# Nanobody mutations at an interface with heat shock protein 15

The target was heat shock protein 15 from Pseudomonadota.

Target sequence: MAPRPDTTPAEPAGAVRADVWLWAARFFKTRSLAKRAIAGGKVGVNGGPCKPARMLHAGDRLEVSRGEERFEIEVLLLAEQRGPASVAQTLYRESAESRAAREAARQQRRLAGAVPAPSSRPDKHARRELMRLKERN

Starting nanobody, numbered sequentially along the chain: QLQLVESGGGLVQAGGSLRLSCTASGSTRNMGWFRQGPGKEREFVAVIRWSGGTTYYVDSVKGRFTISRDNAKNTLYLQMNSLKSEDTAVYYCAAQAPGSKIALGYWGKGTRVTVSS

In silico complex, binder last:
Amino acid sequence: MAPRPDTTPAEPAGAVRADVWLWAARFFKTRSLAKRAIAGGKVGVNGGPCKPARMLHAGDRLEVSRGEERFEIEVLLLAEQRGPASVAQTLYRESAESRAAREAARQQRRLAGAVPAPSSRPDKHARRELMRLKERN
Amino acid sequence: QLQLVESGGGLVQAGGSLRLSCTASGSTRNMGWFRQGPGKEREFVAVIRWSGGTTYYVDSVKGRFTISRDNAKNTLYLQMNSLKSEDTAVYYCAAQAPGSKIALGYWGKGTRVTVSS
């Protein structure tokens, strides 16, 4: 969605760097990890590419890939500092549809990897992703 | 320095209602409510954005709680209906001052809500 004329940035910084915001929102444990994820194409903003220094505004829609999970979120609040998890959760909104889509994609990957052949190894990648998800939640 | 004072807490029976208020000493931007129950960590309850007035709630209070604000009075409200014993907590107001780089950096001292069965 294109920016609306009434989308007012929060004062005094009307915007915050994407790598800082993603770290503040606890999508990545460090700013360095956030920067690497952005540089690796794991983050989109409003349907387009993202640079680590890309400035985010309230109302921006982000696509964040973390491992095999893809989050679709809306930026609600801006922050330049990382706070406790309770404050971080107020920085964005993820819809029930995005959460359901993540679960459906996880199930689809599991089904696509289940090949009934004697020489095939079972779904090792799906097991690793499940463990990573548990650790991050 | 921005100061926030909550009021409106008290003892109420399950199923009852309370309205919390938070008066700010000056202009604010984004504001929200948080709560801390006995033996629990502080948790997000609701936020209202300055731009556009968009609200967001934790799932456990959706449909029962309503956040609103009156900018002329520098006051934030939380209308709490259909209260449950698990809503028992100290409720905190949090706000972003104009020009702040911290989303919700200013906090009140809290007001206690006790919901009895």

Every structure and outcome described here was predicted by computation, and none was measured.

## The CDR2 and CDR3 loops

The binder mutation p.Ser51Ile, in CDR2, was predicted to be neutral. Serine had rested against target Thr8 and hydrogen-bonded to its backbone. Isoleucine, which has no hydroxyl, lay against target Glu11 in a shifted pose. One contact apparently made up for the other, and the starting design remained the parent sequence.

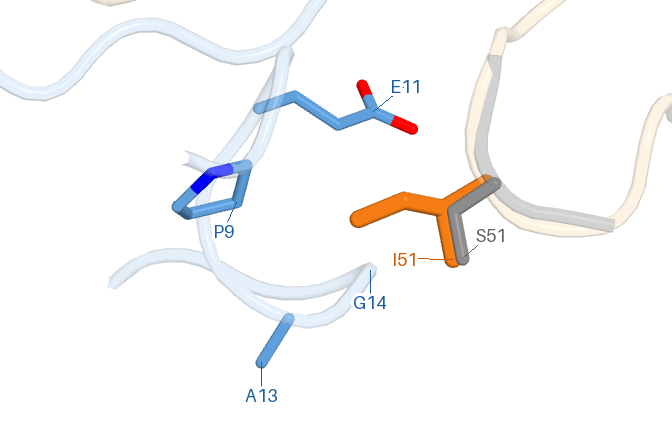
The p.Ser51Ile site, with the old binder overlaid on the new pose, the old side chain gray, the new one orange, and target Pro9, Glu11, Ala13 and Gly14 blue. Each close-up shows one of several predicted models, with close polar atoms joined by dashes; a bond that most other predictions lack is treated as absent in the text.

In CDR3, p.Ala103Phe produced a large predicted loss and was discarded. Alanine had sat against target Leu77, whereas the mutant could not be placed reliably on the target. There may have been too little room for an aromatic ring where a methyl group had fitted.

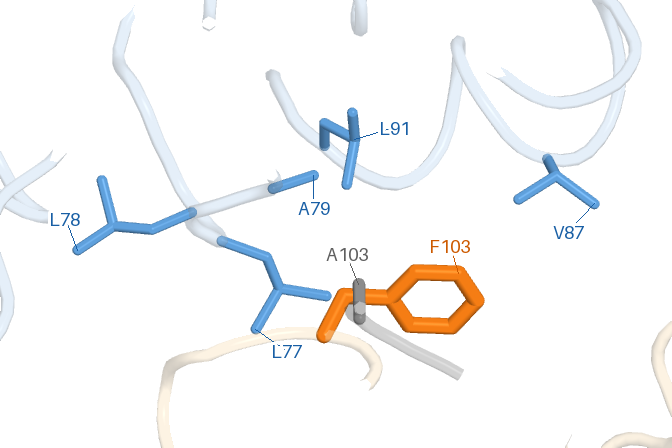
The p.Ala103Phe site with target Leu77, Leu78, Ala79, Val87 and Leu91.

At the neighboring position, p.Ile102His produced a large predicted gain and entered the parent sequence. Both side chains contacted target Gln81, but the pose moved. Binder Arg49 now reached target Leu77, while binder Ala103 left that leucine and binder Lys101 lost its salt bridge to target Glu80. A polar imidazole may suit the glutamine better than a hydrocarbon does, although the gain could also have come from the repositioning.

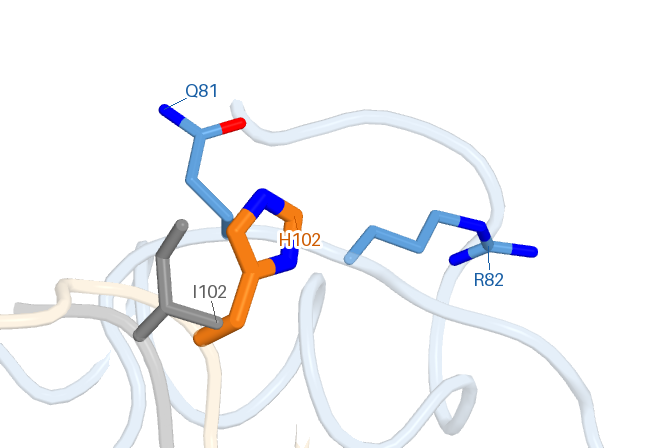
The p.Ile102His site with target Gln81 and Arg82.

Also in CDR3, p.Lys101Tyr was predicted to be strongly deleterious and was not kept. Lysine had leaned on target Glu80 and formed backbone-to-backbone hydrogen bonds with target Glu80 and Gln81. No dependable binding arrangement emerged for the mutant, possibly because the bulky ring interfered with this close pairing of main chains.

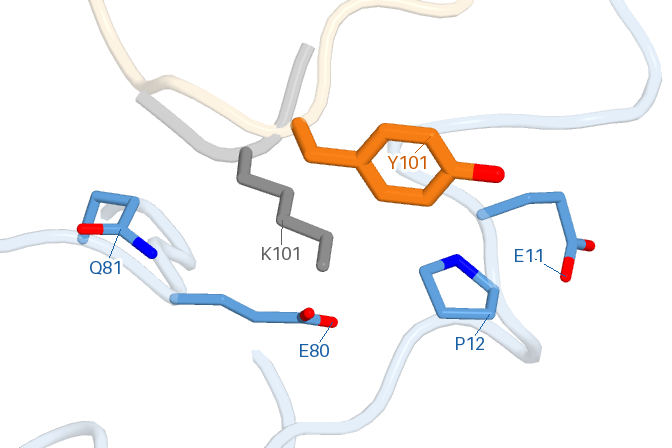
The p.Lys101Tyr mutant overlaid on the parent pose, with target Glu11, Pro12, Glu80 and Gln81.

## CDR2, its flanking strand and CDR3

The CDR2 mutation p.Gly52Asp was predicted to be beneficial and was carried forward. Neither glycine nor aspartate made a persistent contact with the target, so the contacts did not explain the gain. Replacing a glycine restricts backbone freedom, which may have steadied the loop.

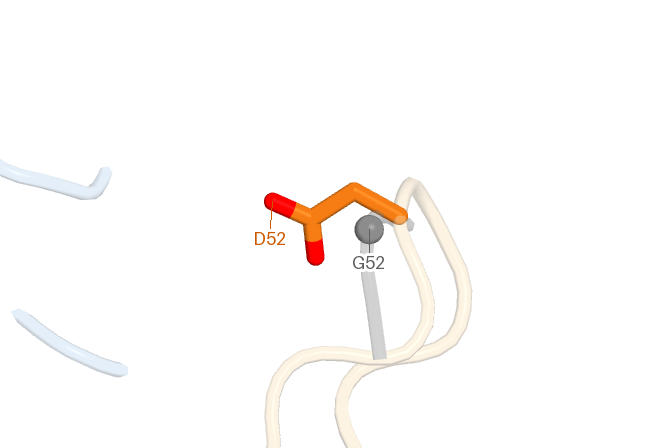
The p.Gly52Asp site, with no target residue near enough to be drawn.

On the strand leaving CDR2, p.Tyr56Lys gave a predicted gain and joined the parent sequence. Tyrosine had lain against target Leu76 and Arg93. Lysine kept the Leu76 contact and hydrogen-bonded to the backbone of target Gln89 and Tyr92, a plausible fit for a hydrocarbon stem ending in a hydrogen-bond donor.

Nearby, binder Phe44 met target Gln89, binder Arg49 met target Leu76, and the backbone of binder Thr55 formed a hydrogen bond to target Arg93. Binder Lys101 no longer packed against target Gln81.

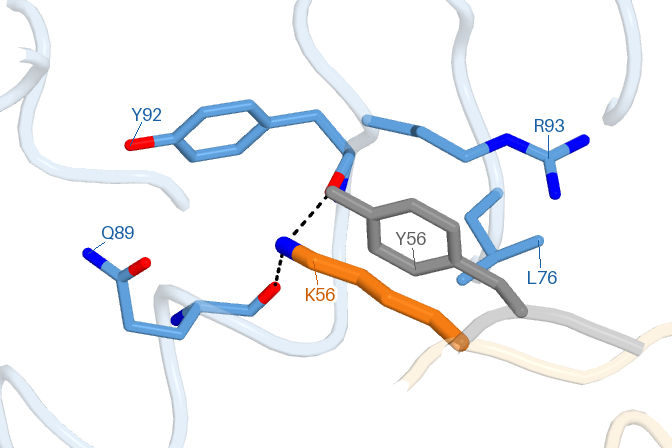
The p.Tyr56Lys site with target Leu76, Gln89, Tyr92 and Arg93.

The prediction for p.Lys101Thr, in CDR3, was neutral, and lysine was retained. Threonine preserved the backbone hydrogen bonds with target Glu80 and Gln81, along with the packing against Glu80. Target Arg93 gained a contact with binder Lys56 and lost its bond to binder Thr55. Position 101 therefore seemed to act mainly through its backbone, needing no positive charge although it had not tolerated tyrosine.

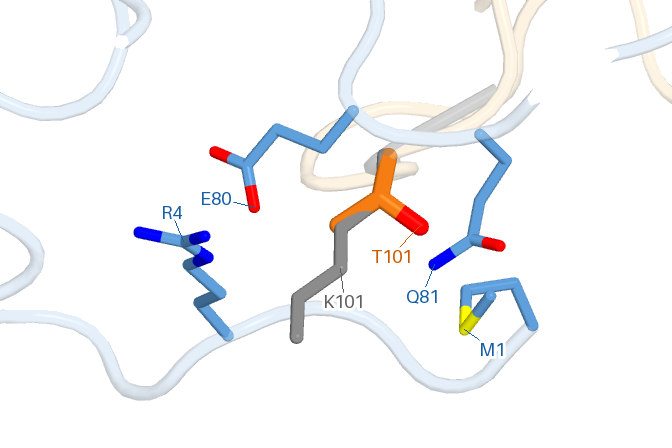
The p.Lys101Thr site with target Met1, Arg4, Glu80 and Gln81.

A large predicted loss followed p.Leu104Lys, late in CDR3, and the mutant was set aside. Leucine had only grazed Val87 and Thr90 on a target helix, yet with lysine the binder had no well-defined placement. Such light contacts hardly accounted for the size of the loss, but a charge may have been costly beside this largely nonpolar surface.

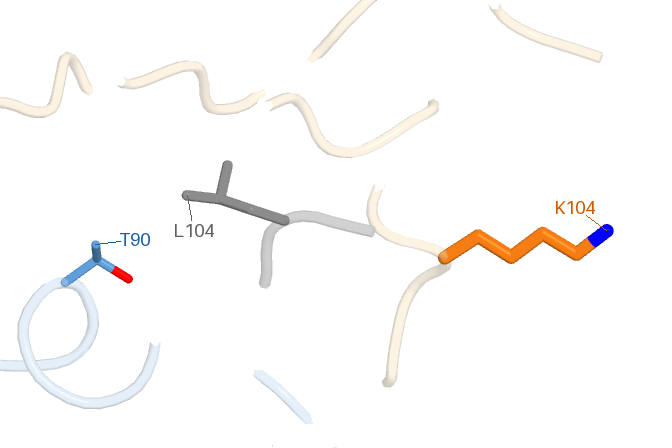
The p.Leu104Lys mutant overlaid on the parent pose, with target Thr90.

## Around the target's leucine loop and adjacent helix

In CDR1, p.Asn30Val was predicted to be strongly deleterious and was dropped. Valine touched target Leu77 as asparagine had, but binder Arg49 left that leucine and formed a salt bridge with target Glu74. Binder Gln96 gained a hydrogen bond to the backbone of target Leu78, and binder Ala103 reached target Leu91. These additions did not rescue the mutant, suggesting that the branched, nonpolar side chain disturbed a more favorable arrangement around target Leu77.

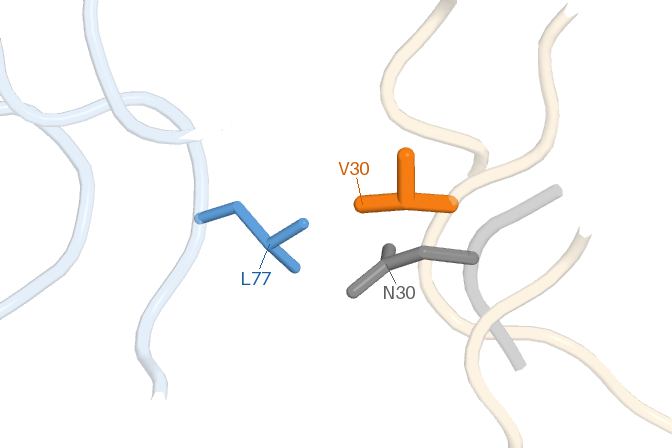
The p.Asn30Val site with target Leu77.

The CDR3 mutation p.Leu104Arg brought a large predicted loss, leaving the parent sequence unchanged. Where leucine had lightly contacted target Val87 and Thr90, arginine yielded no trustworthy model of the complex. Together with the lysine mutant, this suggested that the site disfavored long, positively charged side chains.

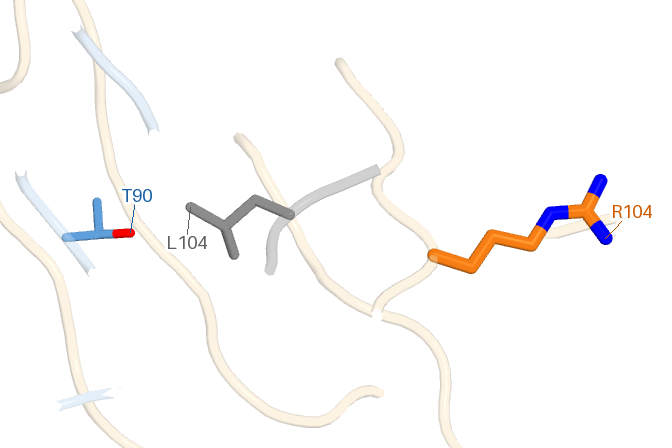
The p.Leu104Arg mutant overlaid on the parent pose, with target Thr90.

Beside CDR2, p.Lys56Arg was predicted to be deleterious, so lysine stayed. Arginine kept the contact with target Leu76 and the hydrogen bonds to the backbone of target Gln89 and Tyr92, and it also lay against target Arg93. However, binder Phe44 parted from target Gln89, and binder Thr55 lost its bond to target Arg93. A close approach of like charges, binder Lys62 and target Arg99, also disappeared. The broad guanidinium group, like the earlier tyrosine ring, may have let this region seat less well than the slimmer lysine did.

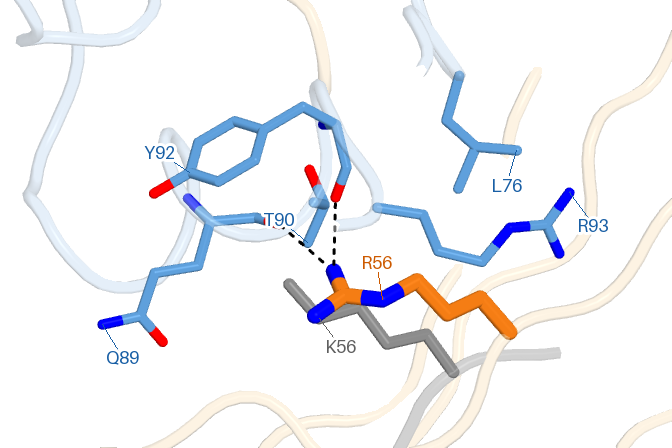
The p.Lys56Arg site with target Leu76, Gln89, Thr90, Tyr92 and Arg93.

Neither gain nor loss was predicted for p.Asn30Asp in CDR1, and it was not adopted. Aspartate maintained the contact with target Leu77, while binder Leu104 settled against target Thr90. Aspartate closely resembles asparagine in outline, so the contrast with valine suggested that shape and polarity mattered more here than charge.

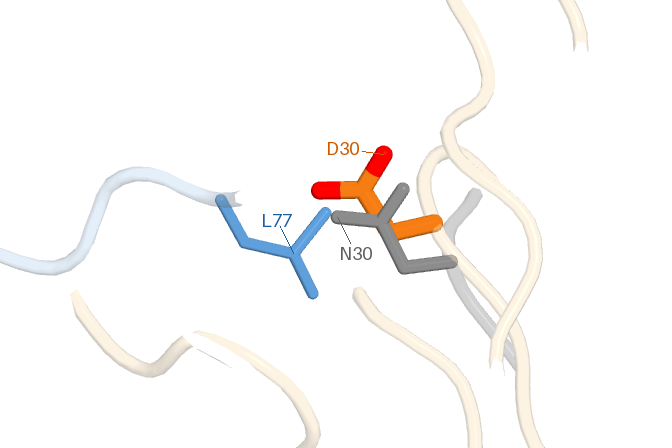
The p.Asn30Asp site with target Leu77.

## The CDR2 face and the end of CDR3

The CDR2 mutation p.Thr54Ile was predicted to be neutral, and threonine was kept. Threonine had packed against target Leu76, whereas isoleucine only brushed target Leu76 and Arg93, so added hydrophobicity brought no closer fit. Target Arg93 again exchanged its bond to binder Thr55 for a contact with binder Lys56, implying that this hydrogen bond was dispensable.

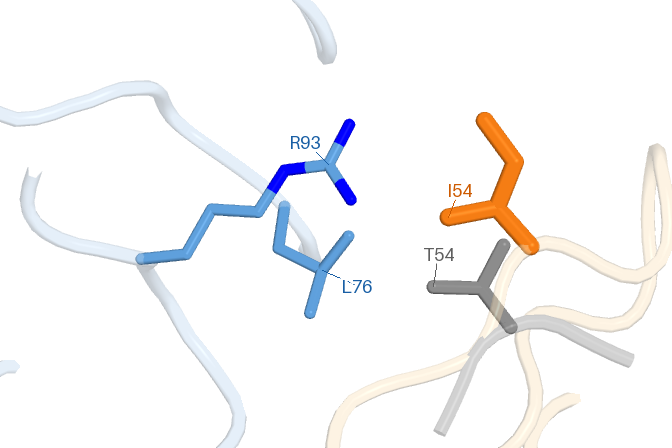
The p.Thr54Ile site with target Leu76 and Arg93.

In the same loop, p.Trp50Arg left predicted binding essentially unchanged and was not carried forward. Tryptophan had no lasting target contact, and arginine only just reached Asp6 near the target's N terminus. Elsewhere, binder Leu104 closed against target Thr90. The meeting of opposite charges was probably too marginal to help.

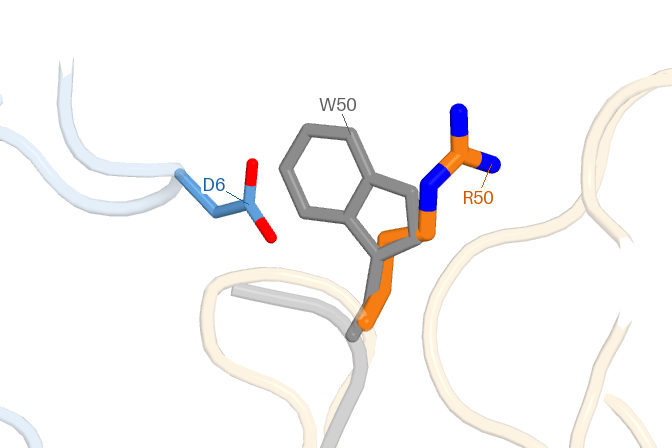
The p.Trp50Arg site with target Asp6.

One residue earlier, p.Arg49Phe led to a large predicted loss and was rejected. Arginine had spanned target Ala58, Leu76 and Leu77 and hydrogen-bonded to the Leu76 backbone. Phenylalanine kept only the packing against Leu76, and the pose shifted. Binder Phe44 and Lys56 lost their packing against target Gln89 and Leu76, respectively, and binder Thr55 lost its bond to target Arg93. A rigid ring with no donor apparently could not replace arginine's reach and hydrogen bonding.

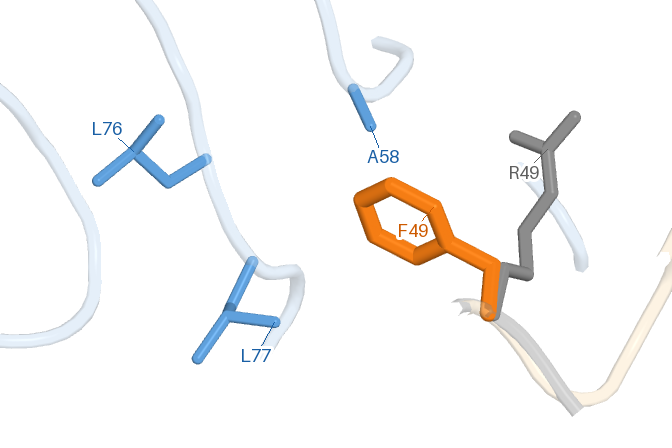
The p.Arg49Phe site, with the old binder overlaid on the new pose, and target Ala58, Leu76 and Leu77.

In CDR3, p.Leu104Tyr was predicted to be neutral, and leucine remained. Tyrosine turned leucine's glancing contacts with target Val87 and Thr90 into fuller packing and added a hydrogen bond to Thr90. The site thus seemed to accept a large uncharged residue, although the cost of removing water from the hydroxyl may have offset the new bond.

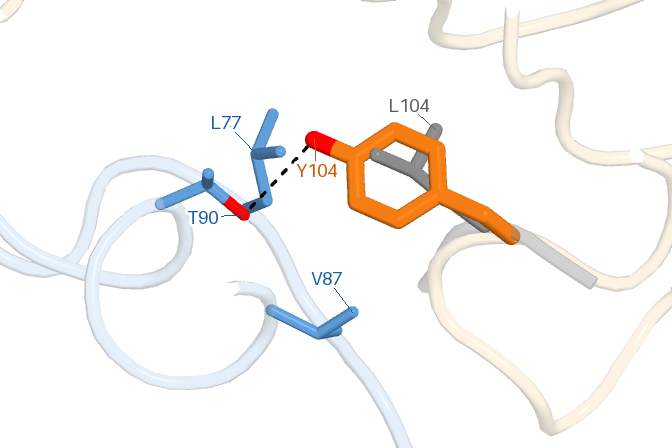
The p.Leu104Tyr site with target Leu77, Val87 and Thr90.

## The interface as a whole

The best design combined p.Gly52Asp, p.Tyr56Lys and p.Ile102His. It showed a large predicted gain over the starting nanobody, and its interface was modelled with confidence.

Final sequence: QLQLVESGGGLVQAGGSLRLSCTASGSTRNMGWFRQGPGKEREFVAVIRWSDGTTKYVDSVKGRFTISRDNAKNTLYLQMNSLKSEDTAVYYCAAQAPGSKHALGYWGKGTRVTVSS

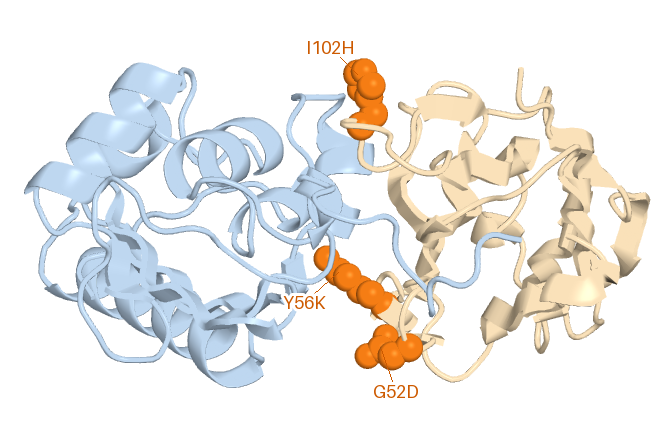
The final complex, with the target pale blue, the binder pale orange and the side chains that differ from the start as orange spheres.

The predictions favored a binder that engaged the target loop from Leu76 to Gln81 together with the adjacent helix. At binder positions 49 and 56, they favored long side chains that both packed against target Leu76 and hydrogen-bonded to the target backbone, with arginine preferred at 49 and lysine at 56. Histidine was preferred at binder position 102, against target Gln81, and aspartate at 52 despite having no steady contact. Binder Phe34, Phe44 and Trp107 covered the helix, and binder Asp59 formed a salt bridge with target Arg99, but these residues were never varied.

Elsewhere on the binder, the predictions accepted a small polar residue at 30 (asparagine or aspartate), lysine or threonine for the backbone pairing at 101, and an uncharged leucine or tyrosine at 104. They disfavored valine at 30, positive charge at 104, and the aromatic replacements tried at 49, 101 and 103.